A helical minibinder against a DinB family protein

The starting design was a helical minibinder of 76 residues that laid its second helix against the target, a DinB family protein from a Cytophagales bacterium. Nothing was tested at the bench: all structures and all effects on binding came from computation.

Target sequence: MEELVNEIQNHTEELIEELNSIEDFIYFAKPSPEQWSIAEIVAHLYISDSLMNKVLTGNVEIANRDPNEKTHILKATFLNFDASYKALEILVPKPGVTKTNEEMIAKLSAIRAEFLKIIWAKDSDLLCLDFTHPNLGQMTRRELGYLMLYHSIRHYDQIKVTKAAVC

Starting binder: QSIKEELKEVIEELMKKSGNSNDYLFLLVLAEDQDDDEDLEEVFEQLEDLVEDDEHISDDDKEFARSARRRFRRRR

A model of the two together, with the target as the first chain:
């Protein structure tokens, strides 16, 4: 558990550092009409993190398995950077992006601080019932922590690619 | 009671009846994130689309969702 918390903290610091370096013009620029701006990627991350927090504090039961069983599959799935980013966008409505980079950094920092507080305070081996991954099924709090981490790492790569494309 | 809170209650009620809680949970989070009543129209639209395709939701509950959207439009 300490390892997961440290990885989330370290990754989030790198992500925020990258976001802080991005001027507003670049932040809102779309590489094409069909590709997300950095602002849209960040909005997607925030909504995804918010959903995870609601799931972590929702209905749970004792897992009838190893509570880490799915972490290696999650890592392999999200860290395969050859897969198209478009395949990961099916669950996000097209945002009317009006919030500034600074506002979203504050919101993202706050939601992830709450996420870590939940992971520390609650039994991480319990199965969360409110979210069912289409291919992997229900996951423990610990596995949702790794899902959030790897999903964020993949979108961090997307942010860097997008920045290069619009500069 | 605000329009946002009414929308959240409608989503929560429908989520209890659906066999697929993921999509309703997403809409609930999306509704919570909206600062402006105008942005809530898109959430109502997505909810209505979701409910119409959900075979676990009765025709009466589909009308409940449509009615909520009509009340929202009248208050806007």
């Amino acid at each position: 558990m300490e390892e997961l918390v440290n990885e989330i903290q370290n990754h989030t610091e790198e992500l925020i550092e990258e976001l802080n370096s991005i001027e507003d013009f670049i932040y809102f620029a779309k590489p094409s009409p069909e590709q997300w701006s950095i602002a849209e990627i960040v909005a997607h991350l925030y909504i995804s993190d918010s959903l995870m927090n609601k799931v972590l504090t929702g209905n749970v039961e004792i897992a009838n398995r190893d509570p880490n069983e799915k972490t290696h599959i999650l890592k392999a799935t999200f860290l395969n950077f050859d897969a198209s980013y478009k395949a990961l966008e099916i669950l996000v409505p097209k945002p009317g992006v009006t919030k500034t980079n600074e506002e979203m950094i504050a919101k993202l920092s706050a939601i992830r601080a709450e996420f870590l507080k939940i992971i520390w305070a609650k039994d991480s081996d319990l199965l969360c019932l409110d979210f069912t991954h289409p291919n992997l099924g229900q996951m423990t709090r610990r596995e949702l922590g790794y899902l959030m981490l790897y999903h964020s790492i993949r979108h961090y790569d997307q942010i860097k690619v997008t920045k290069a494309a619009v500069c | 009671q605000s329009i946002k809170e009414e929308l959240k209650e409608v989503i929560e009620e429908l989520m209890k009846k659906s066999g697929n809680s993921n999509d309703y949970l997403f809409l609930l989070v999306l509704a919570e994130d909206q600062d402006d009543d105008e942005d809530l129209e898109e959430v109502f639209e997505q909810l209505e689309d979701l409910v119409e395709d959900d075979e676990h939701i009765s025709d009466d509950d589909k009308e409940f969702a449509r009615s909520a959207r009509r009340r929202f439009r009248r208050r806007r």

In the middle of that helix, the binder's Leu25, Phe26 and Val29 covered a hydrophobic patch around the target's Ile47 and Leu51, with Phe26 also reaching the loop from Leu91 to Pro93. At one end, the binder's Ser21 and Asn22 hydrogen-bonded to the target backbone at Asp130 and Thr132. Toward the other, the binder's Glu32, Asp33 and Asp35 formed salt bridges with the target's Lys54, Lys107 and Lys99, respectively.

A script chose the substitutions, all in the binder. Each mutant was built on and compared with the reference, the best design up to that point, which at first was the starting design.

The mutant Val29Ser/Asp35Leu ranked worse. Val29 had rested on the target's Ile47, Ser50, Leu51 and Lys54, and Asp35 had paired with its Lys99. The mutant could not be placed on the target with confidence, so its contacts were unknown. A hydroxyl facing a greasy patch and the removal of a charge pair were both plausible costs.

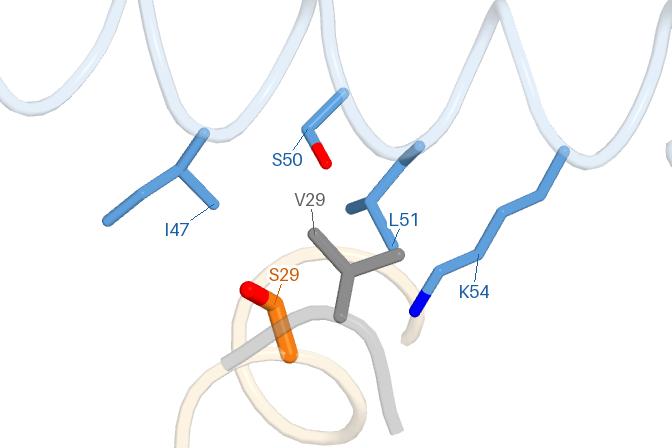
Val29Ser, with the old side chain in gray, the new one in orange, and the target's Ile47, Ser50, Leu51 and Lys54 in blue. Dashes in these pictures mark polar contacts in a single prediction; the discussion ignores those that don't recur across predictions.

With Ser21Ala/Leu25Tyr/Phe26Lys, predicted binding was reduced, and again no reliable arrangement emerged. Alanine lacked the hydroxyl of Ser21, and tyrosine added bulk where Leu25 had met the target's Leu51 and Lys54. Lysine brought a charge to a position surrounded by the target's Ile47, Leu91, Val92 and Pro93. Burying a charge is expensive, which made it a likely suspect.

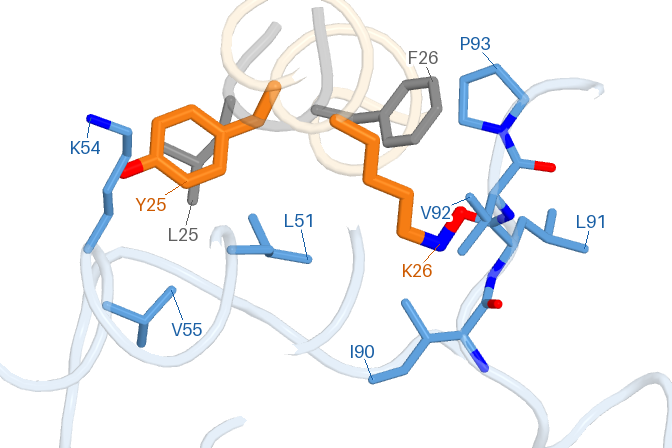
Phe26Lys and Leu25Tyr, with target residues Leu51, Lys54, Val55 and Ile90 through Pro93.

Phe26Asn/Gln46Val came out behind in the prediction, also with an uncertain placement. The binder's Gln46, on the third helix, had made no lasting contact with the target. Suspicion therefore fell on position 26, where a polar amide would have found few hydrogen-bond partners among hydrocarbon side chains. The starting design remained the reference.

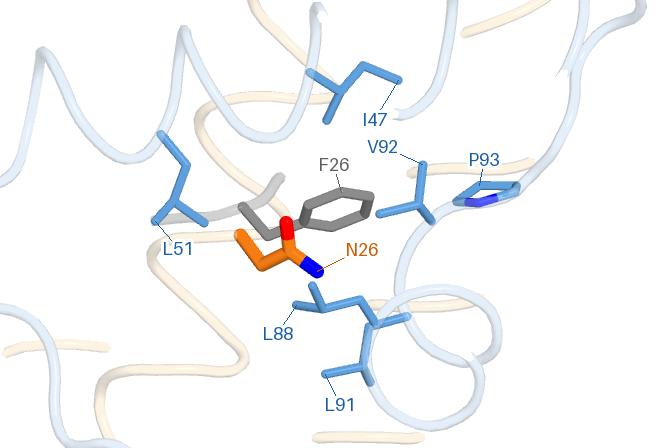
Phe26Asn, with the target's Ile47, Leu51, Leu88, Leu91, Val92 and Pro93.

Ser21Arg/Asn22Phe ranked far better. Where serine had bonded to the backbone of the target's Asp130, arginine lay against that residue and formed a salt bridge with its side chain. Phe22 gave up asparagine's hydrogen bond to the target's Thr132, kept the contact with Phe131, and extended onto Leu51 and Val55. Elsewhere, the binder's Leu25 came off Leu51, and its Asp35 sat near the like-charged Glu103 of the target. A charge pair beside a buried ring was presumably worth more than the backbone bonds it replaced, although the credit could not be divided. This mutant became the reference.

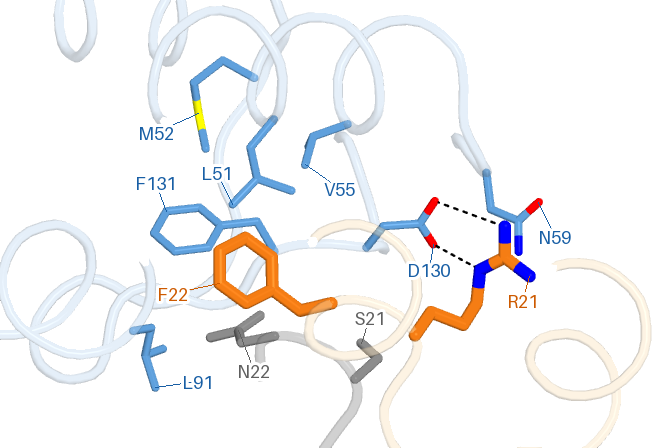
Asn22Phe and Ser21Arg, with target residues including Leu51, Val55, Asp130 and Phe131.

Predicted binding was improved by Phe26Ala/Asp33Tyr. Asp33 had touched the target's Ile47 and paired with Lys107. Tyrosine lost that salt bridge but settled among the target's Tyr46, Ile47, Pro95, Lys99 and Met104. It also hydrogen-bonded to the backbone of Gly96, while its own backbone bonded to Lys99. Position 26, which as phenylalanine had by then lain on the target's Ile47 and Leu51, now met Leu51 and Pro93. The tyrosine's broad burial seemed the likelier source of the gain, and a ring at 26 was evidently dispensable in this setting. Both substitutions were carried forward.

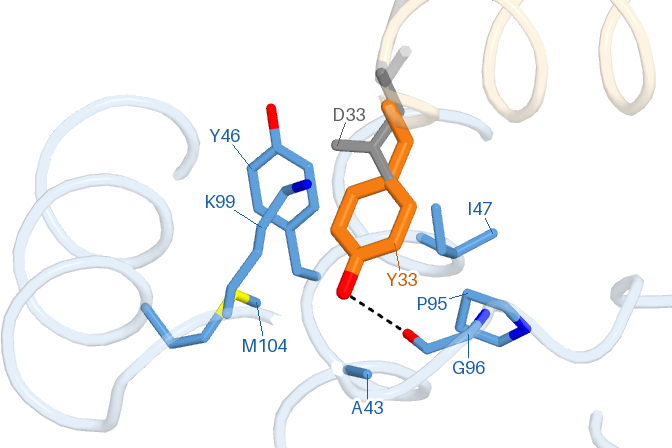
Asp33Tyr, with the target's Ala43, Tyr46, Ile47, Pro95, Gly96, Lys99 and Met104.

Arg21Asn/Leu28Ala/Asp35Asn fell far behind in the prediction. Asn21 still touched the target's Asp130 and Asn35 still reached its Lys99, but in each case a hydrogen bond replaced a salt bridge. Ala28 lost the faint contact that leucine had made with the target's Lys54. The result suggested that charge mattered at one or both ends of the helix, even though neutralizing Asp35 removed its repulsion with the target's Glu103.

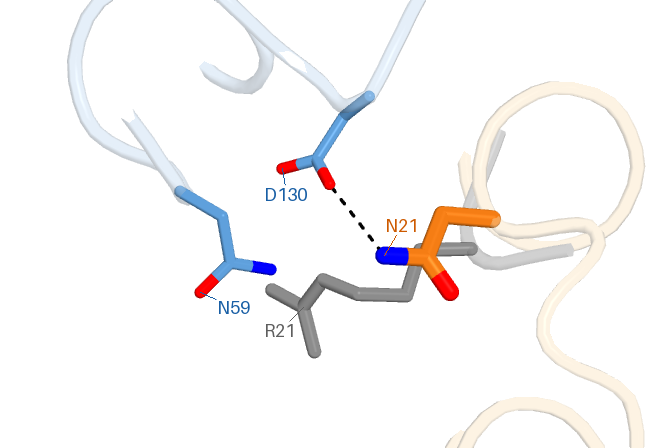
Arg21Asn, with the target's Asn59 and Asp130.

Phe22Tyr/Leu25Tyr left predicted binding essentially unchanged. Tyr22 kept the ring's contacts with the target's Leu51, Val55, Asp130 and Phe131 and added a hydrogen bond to the backbone of Leu91. Tyr25, like leucine, lay on the target's Lys54 and Asp130, and it also reached Val55 and hydrogen-bonded to Asp130. The new bonds may only have repaid the cost of taking the hydroxyls out of water. The reference stayed as it was.

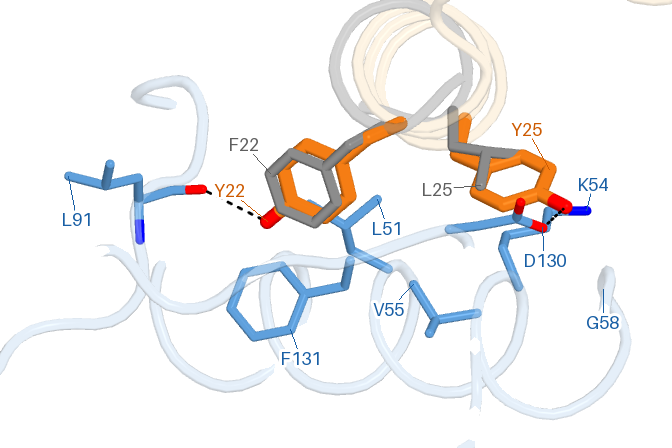
Phe22Tyr and Leu25Tyr, with target residues including Leu51, Lys54, Val55, Leu91, Asp130 and Phe131.

For Arg21Ala/Phe22Glu/Leu25Ile, predicted binding was sharply reduced. Ala21 only grazed the target's Asp130, with no salt bridge. Glu22 kept Phe131 and bonded to the backbone of Thr132, much as the original asparagine had, but left Leu51 and Val55. Ile25 added a contact with the target's Leu51, while Ala26 lost its own and the binder shifted. Removing both the charge pair and the ring, and putting an acid near the target's Asp130, probably undid this end of the interface.

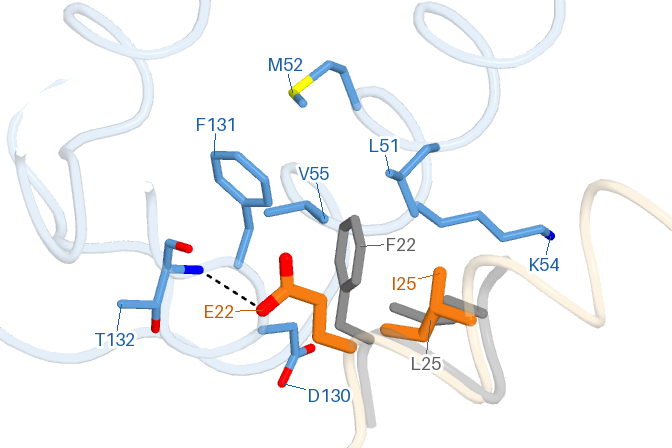
Phe22Glu and Leu25Ile, with target residues including Leu51, Lys54, Val55, Asp130, Phe131 and Thr132.

Tyr33Thr/Asp35Glu ranked far worse. Threonine retained only the target's Tyr46 from the tyrosine's surroundings and made neither of its hydrogen bonds. Glu35, despite keeping the charge, merely brushed the target's Lys99. The binder moved, bringing its Leu27 and Leu30 onto the target's Ile90, but that apparently could not make up for the vacated pocket and the broken salt bridge.

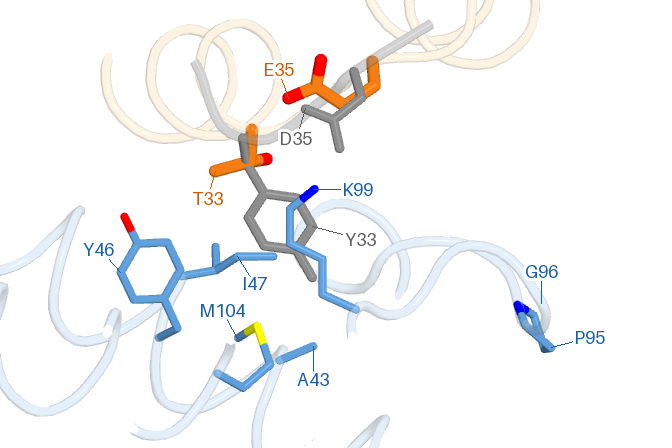
Tyr33Thr and Asp35Glu, with target residues including Tyr46, Ile47, Pro95, Gly96, Lys99 and Met104.

Asp23Thr/Val29Ala/Ser67Arg came out ahead in the prediction. Ala29 kept the target's Ser50 and Leu51 but dropped valine's contacts with Ile47 and Lys54. Thr23 lightly touched the target's Ile90, which aspartate had not, and position 67, on the fourth helix, stayed clear of the target. The gains appeared in the neighbors: Phe22 reached the target's Leu88, and Ala26 and Leu27 met its Ile90. A smaller residue at 29, or the loss of a charge at 23, may have let the helix settle toward that loop. This became the new reference.

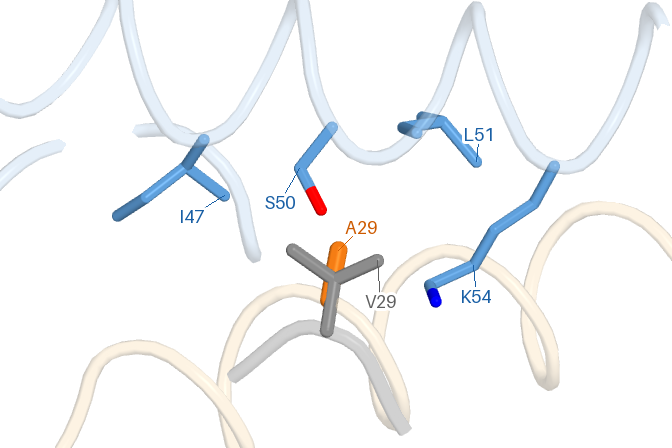
Val29Ala, with the target's Ile47, Ser50, Leu51 and Lys54.

Leu27Met/Tyr33Arg greatly reduced predicted binding. Tyr33 had been lodged among the target's Ala43, Tyr46, Ile47, Lys99 and Met104. Arginine kept only Tyr46 of these and turned toward the target's Ile111, hydrogen-bonding to Ser50 and pairing with Glu114. The binder shifted, and although Leu30 found the target's Ile47, positions 26, 27 and 30 all lost Ile90. A new salt bridge seemed poor compensation for so much nonpolar packing.

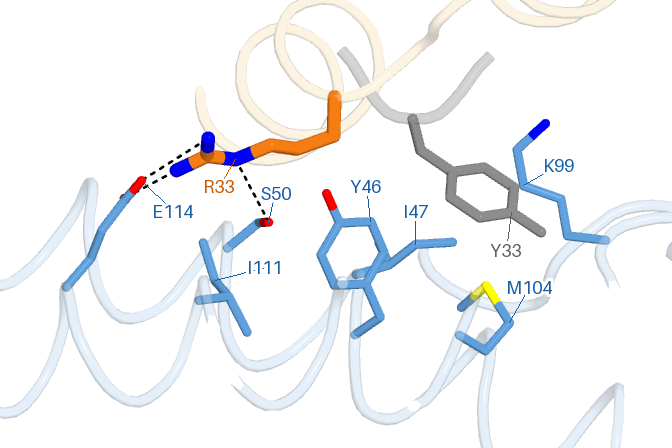
Tyr33Arg, with the target's Tyr46, Ile47, Ser50, Lys99, Met104, Ile111 and Glu114.

The mutant Phe22Arg/Glu32Leu ranked far worse, and its position on the target was left unresolved. Phe22 had been enclosed by the target's Leu51, Val55, Leu88, Asp130 and Phe131, a mostly oily site ill suited to arginine. Leucine at 32 could not replace glutamate's salt bridge with the target's Lys54. Either loss might have been enough.

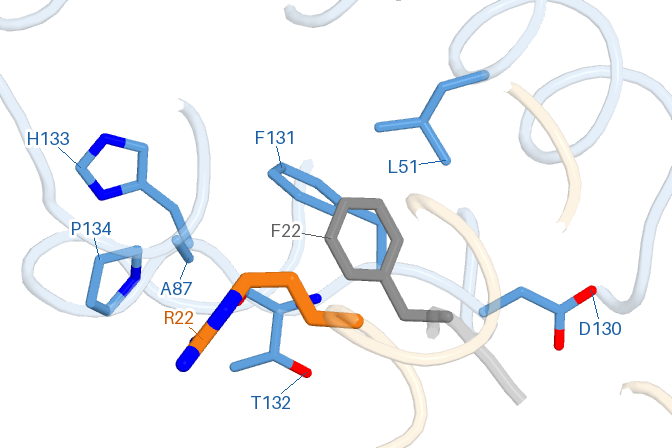
Phe22Arg, with target residues including Leu51, Asp130, Phe131 and Thr132.

Asp61Leu/Glu63Arg came out behind. Both positions lay on the binder's fourth helix and made no sustained contact with the target before or after, so the interface did not explain the prediction. An effect on the binder's own fold or overall charge was possible.

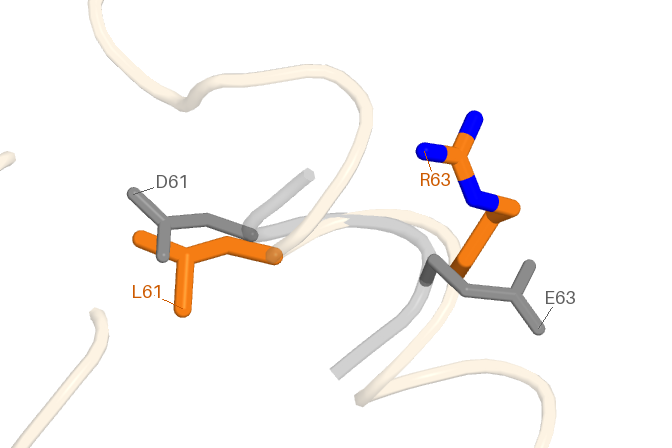
Asp61Leu and Glu63Arg, with no target residue near enough to be drawn.

Leu25Gly/Ala29Val ranked far below the reference. Glycine gave up leucine's packing on the target's Lys54 and Asp130, leaving only slight contact with Leu51 and Lys54. Valine regained the target's Ile47 and Lys54, but Phe22 lost Asp130, and Ala26 and Leu27 lost Ile90. That fitted the idea that bulk at 29 held the helix off the loop. Valine had served in earlier references, however, and glycine, which destabilizes helices, may have done much of the damage.

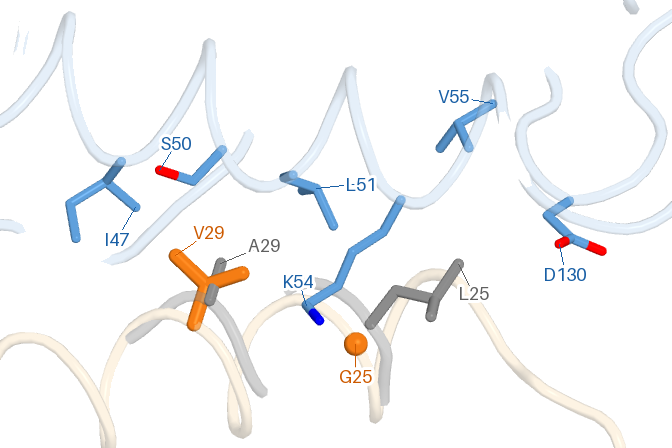
Ala29Val and Leu25Gly, with the target's Ile47, Ser50, Leu51, Lys54, Val55 and Asp130.

With Leu25Ile/Leu30Phe, predicted binding was again greatly reduced. Ile25 kept the target's Lys54 and Asp130 and added Leu51, while Phe30 lay on Ile90 as leucine had. These contacts did not account for the drop. Isoleucine's branching near the backbone or the ring's extra bulk might have strained the fit.

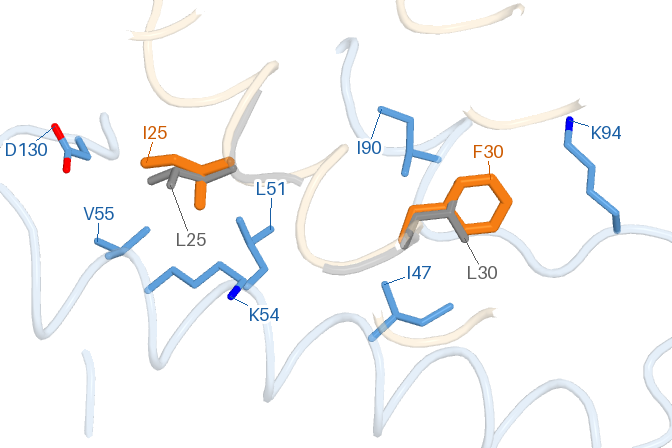
Leu25Ile and Leu30Phe, with target residues including Leu51, Lys54, Ile90 and Asp130.

Leu25Asn/Ala29Leu came out far behind in the prediction. Asn25 held only the target's Lys54, losing Asp130, while Leu29 added Lys54 to alanine's contacts. Phe22 traded the target's Leu88 and Asp130 for Met52, Ala26 left Ile90, and Asp35 gained a hydrogen bond to the target's Thr98. Once more a larger residue at 29 coincided with looser contact at that loop, though it could not be separated from the loss of Leu25.

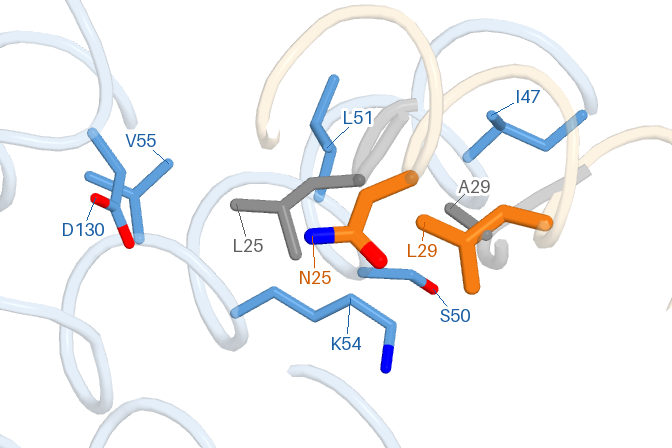
Ala29Leu and Leu25Asn, with the target's Ile47, Ser50, Leu51, Lys54, Val55 and Asp130.

Leu30Val/Asp39Glu/Leu50Val ranked level with the reference and was not kept. Valine at 30 still rested on the target's Ile90, although Ala26 lost that contact. On the binder's third helix, position 39 stayed away from the target and Val50 just skimmed Ile90. These conservative substitutions appeared to be tolerated together.

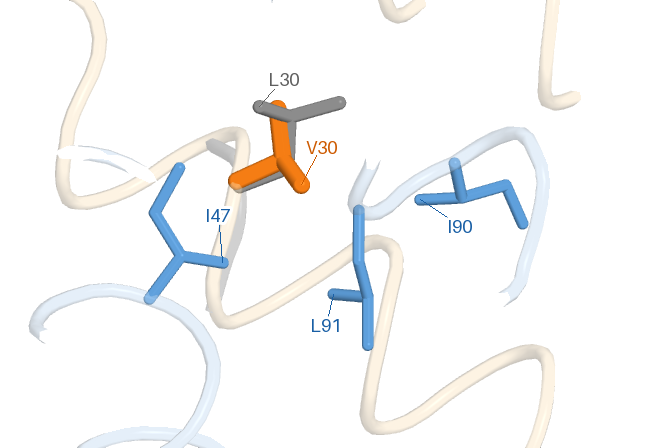
Leu30Val, with the target's Ile47, Ile90 and Leu91.

Leu27Thr/Asp35Arg ranked worse. Reversing the charge at 35 exchanged one compromise for another: aspartate had paired with the target's Lys99 while close to Glu103, whereas arginine paired with Glu103 while pressed against Lys99. Thr27 lost leucine's contact with the target's Ile90, as did Ala26. New contacts from Tyr33 to the target's Pro93 and from Glu42 to the backbone of its Lys94 apparently did not cover the loss.

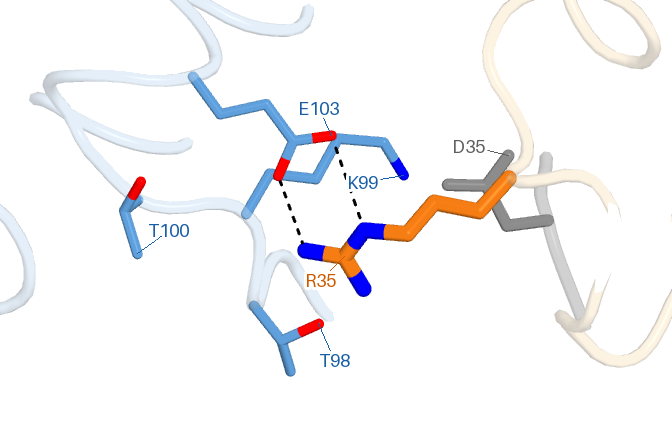
Asp35Arg, with the target's Thr98, Lys99, Thr100 and Glu103.

The best design overall was therefore Ser21Arg/Asn22Phe/Asp23Thr/Phe26Ala/Val29Ala/Asp33Tyr/Ser67Arg. It ranked far better than the starting design, and its interface was predicted with confidence.

Final binder: QSIKEELKEVIEELMKKSGNRFTYLALLALAEYQDDDEDLEEVFEQLEDLVEDDEHISDDDKEFARRARRRFRRRR

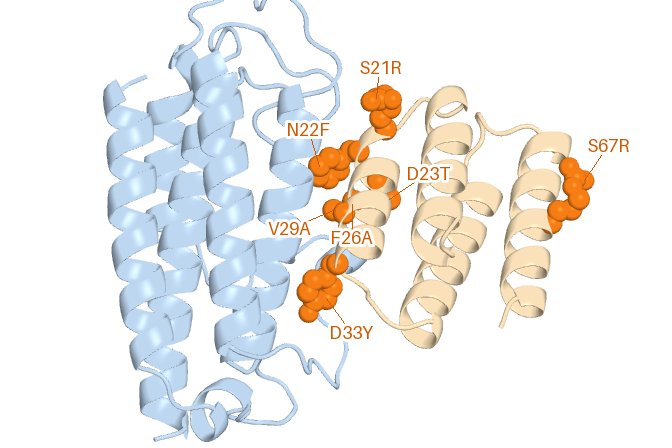
The final complex, with the target in pale blue, the binder in pale orange, and the side chains that differ from the start as orange spheres.

Since substitutions always came in groups, the lessons for single positions remained inferences. The predictions favored a helix anchored by two aromatic rings: phenylalanine, or tyrosine, at binder position 22 against the target's Leu51, Val55 and Phe131, and tyrosine at 33 among its Ala43, Tyr46, Ile47, Lys99 and Met104. Between them, they favored alanines at 26 and 29 over the target's Leu51, leucine at 25 along its Lys54 and Asp130, and aliphatic side chains at 27 and 30 against its Ile90. Around that core they favored complementary charges, with the binder's Arg21, Glu32, Asp35 and Glu42 paired to the target's Asp130, Lys54, Lys99 and Lys94, respectively.

They disfavored charged or small polar residues in place of either ring, polar residues at 26 or 29, and glycine, asparagine or isoleucine at 25. Mutants that enlarged Ala29 or gave up the salt bridges at the ends of the helix also ranked worse, even when they made new contacts elsewhere.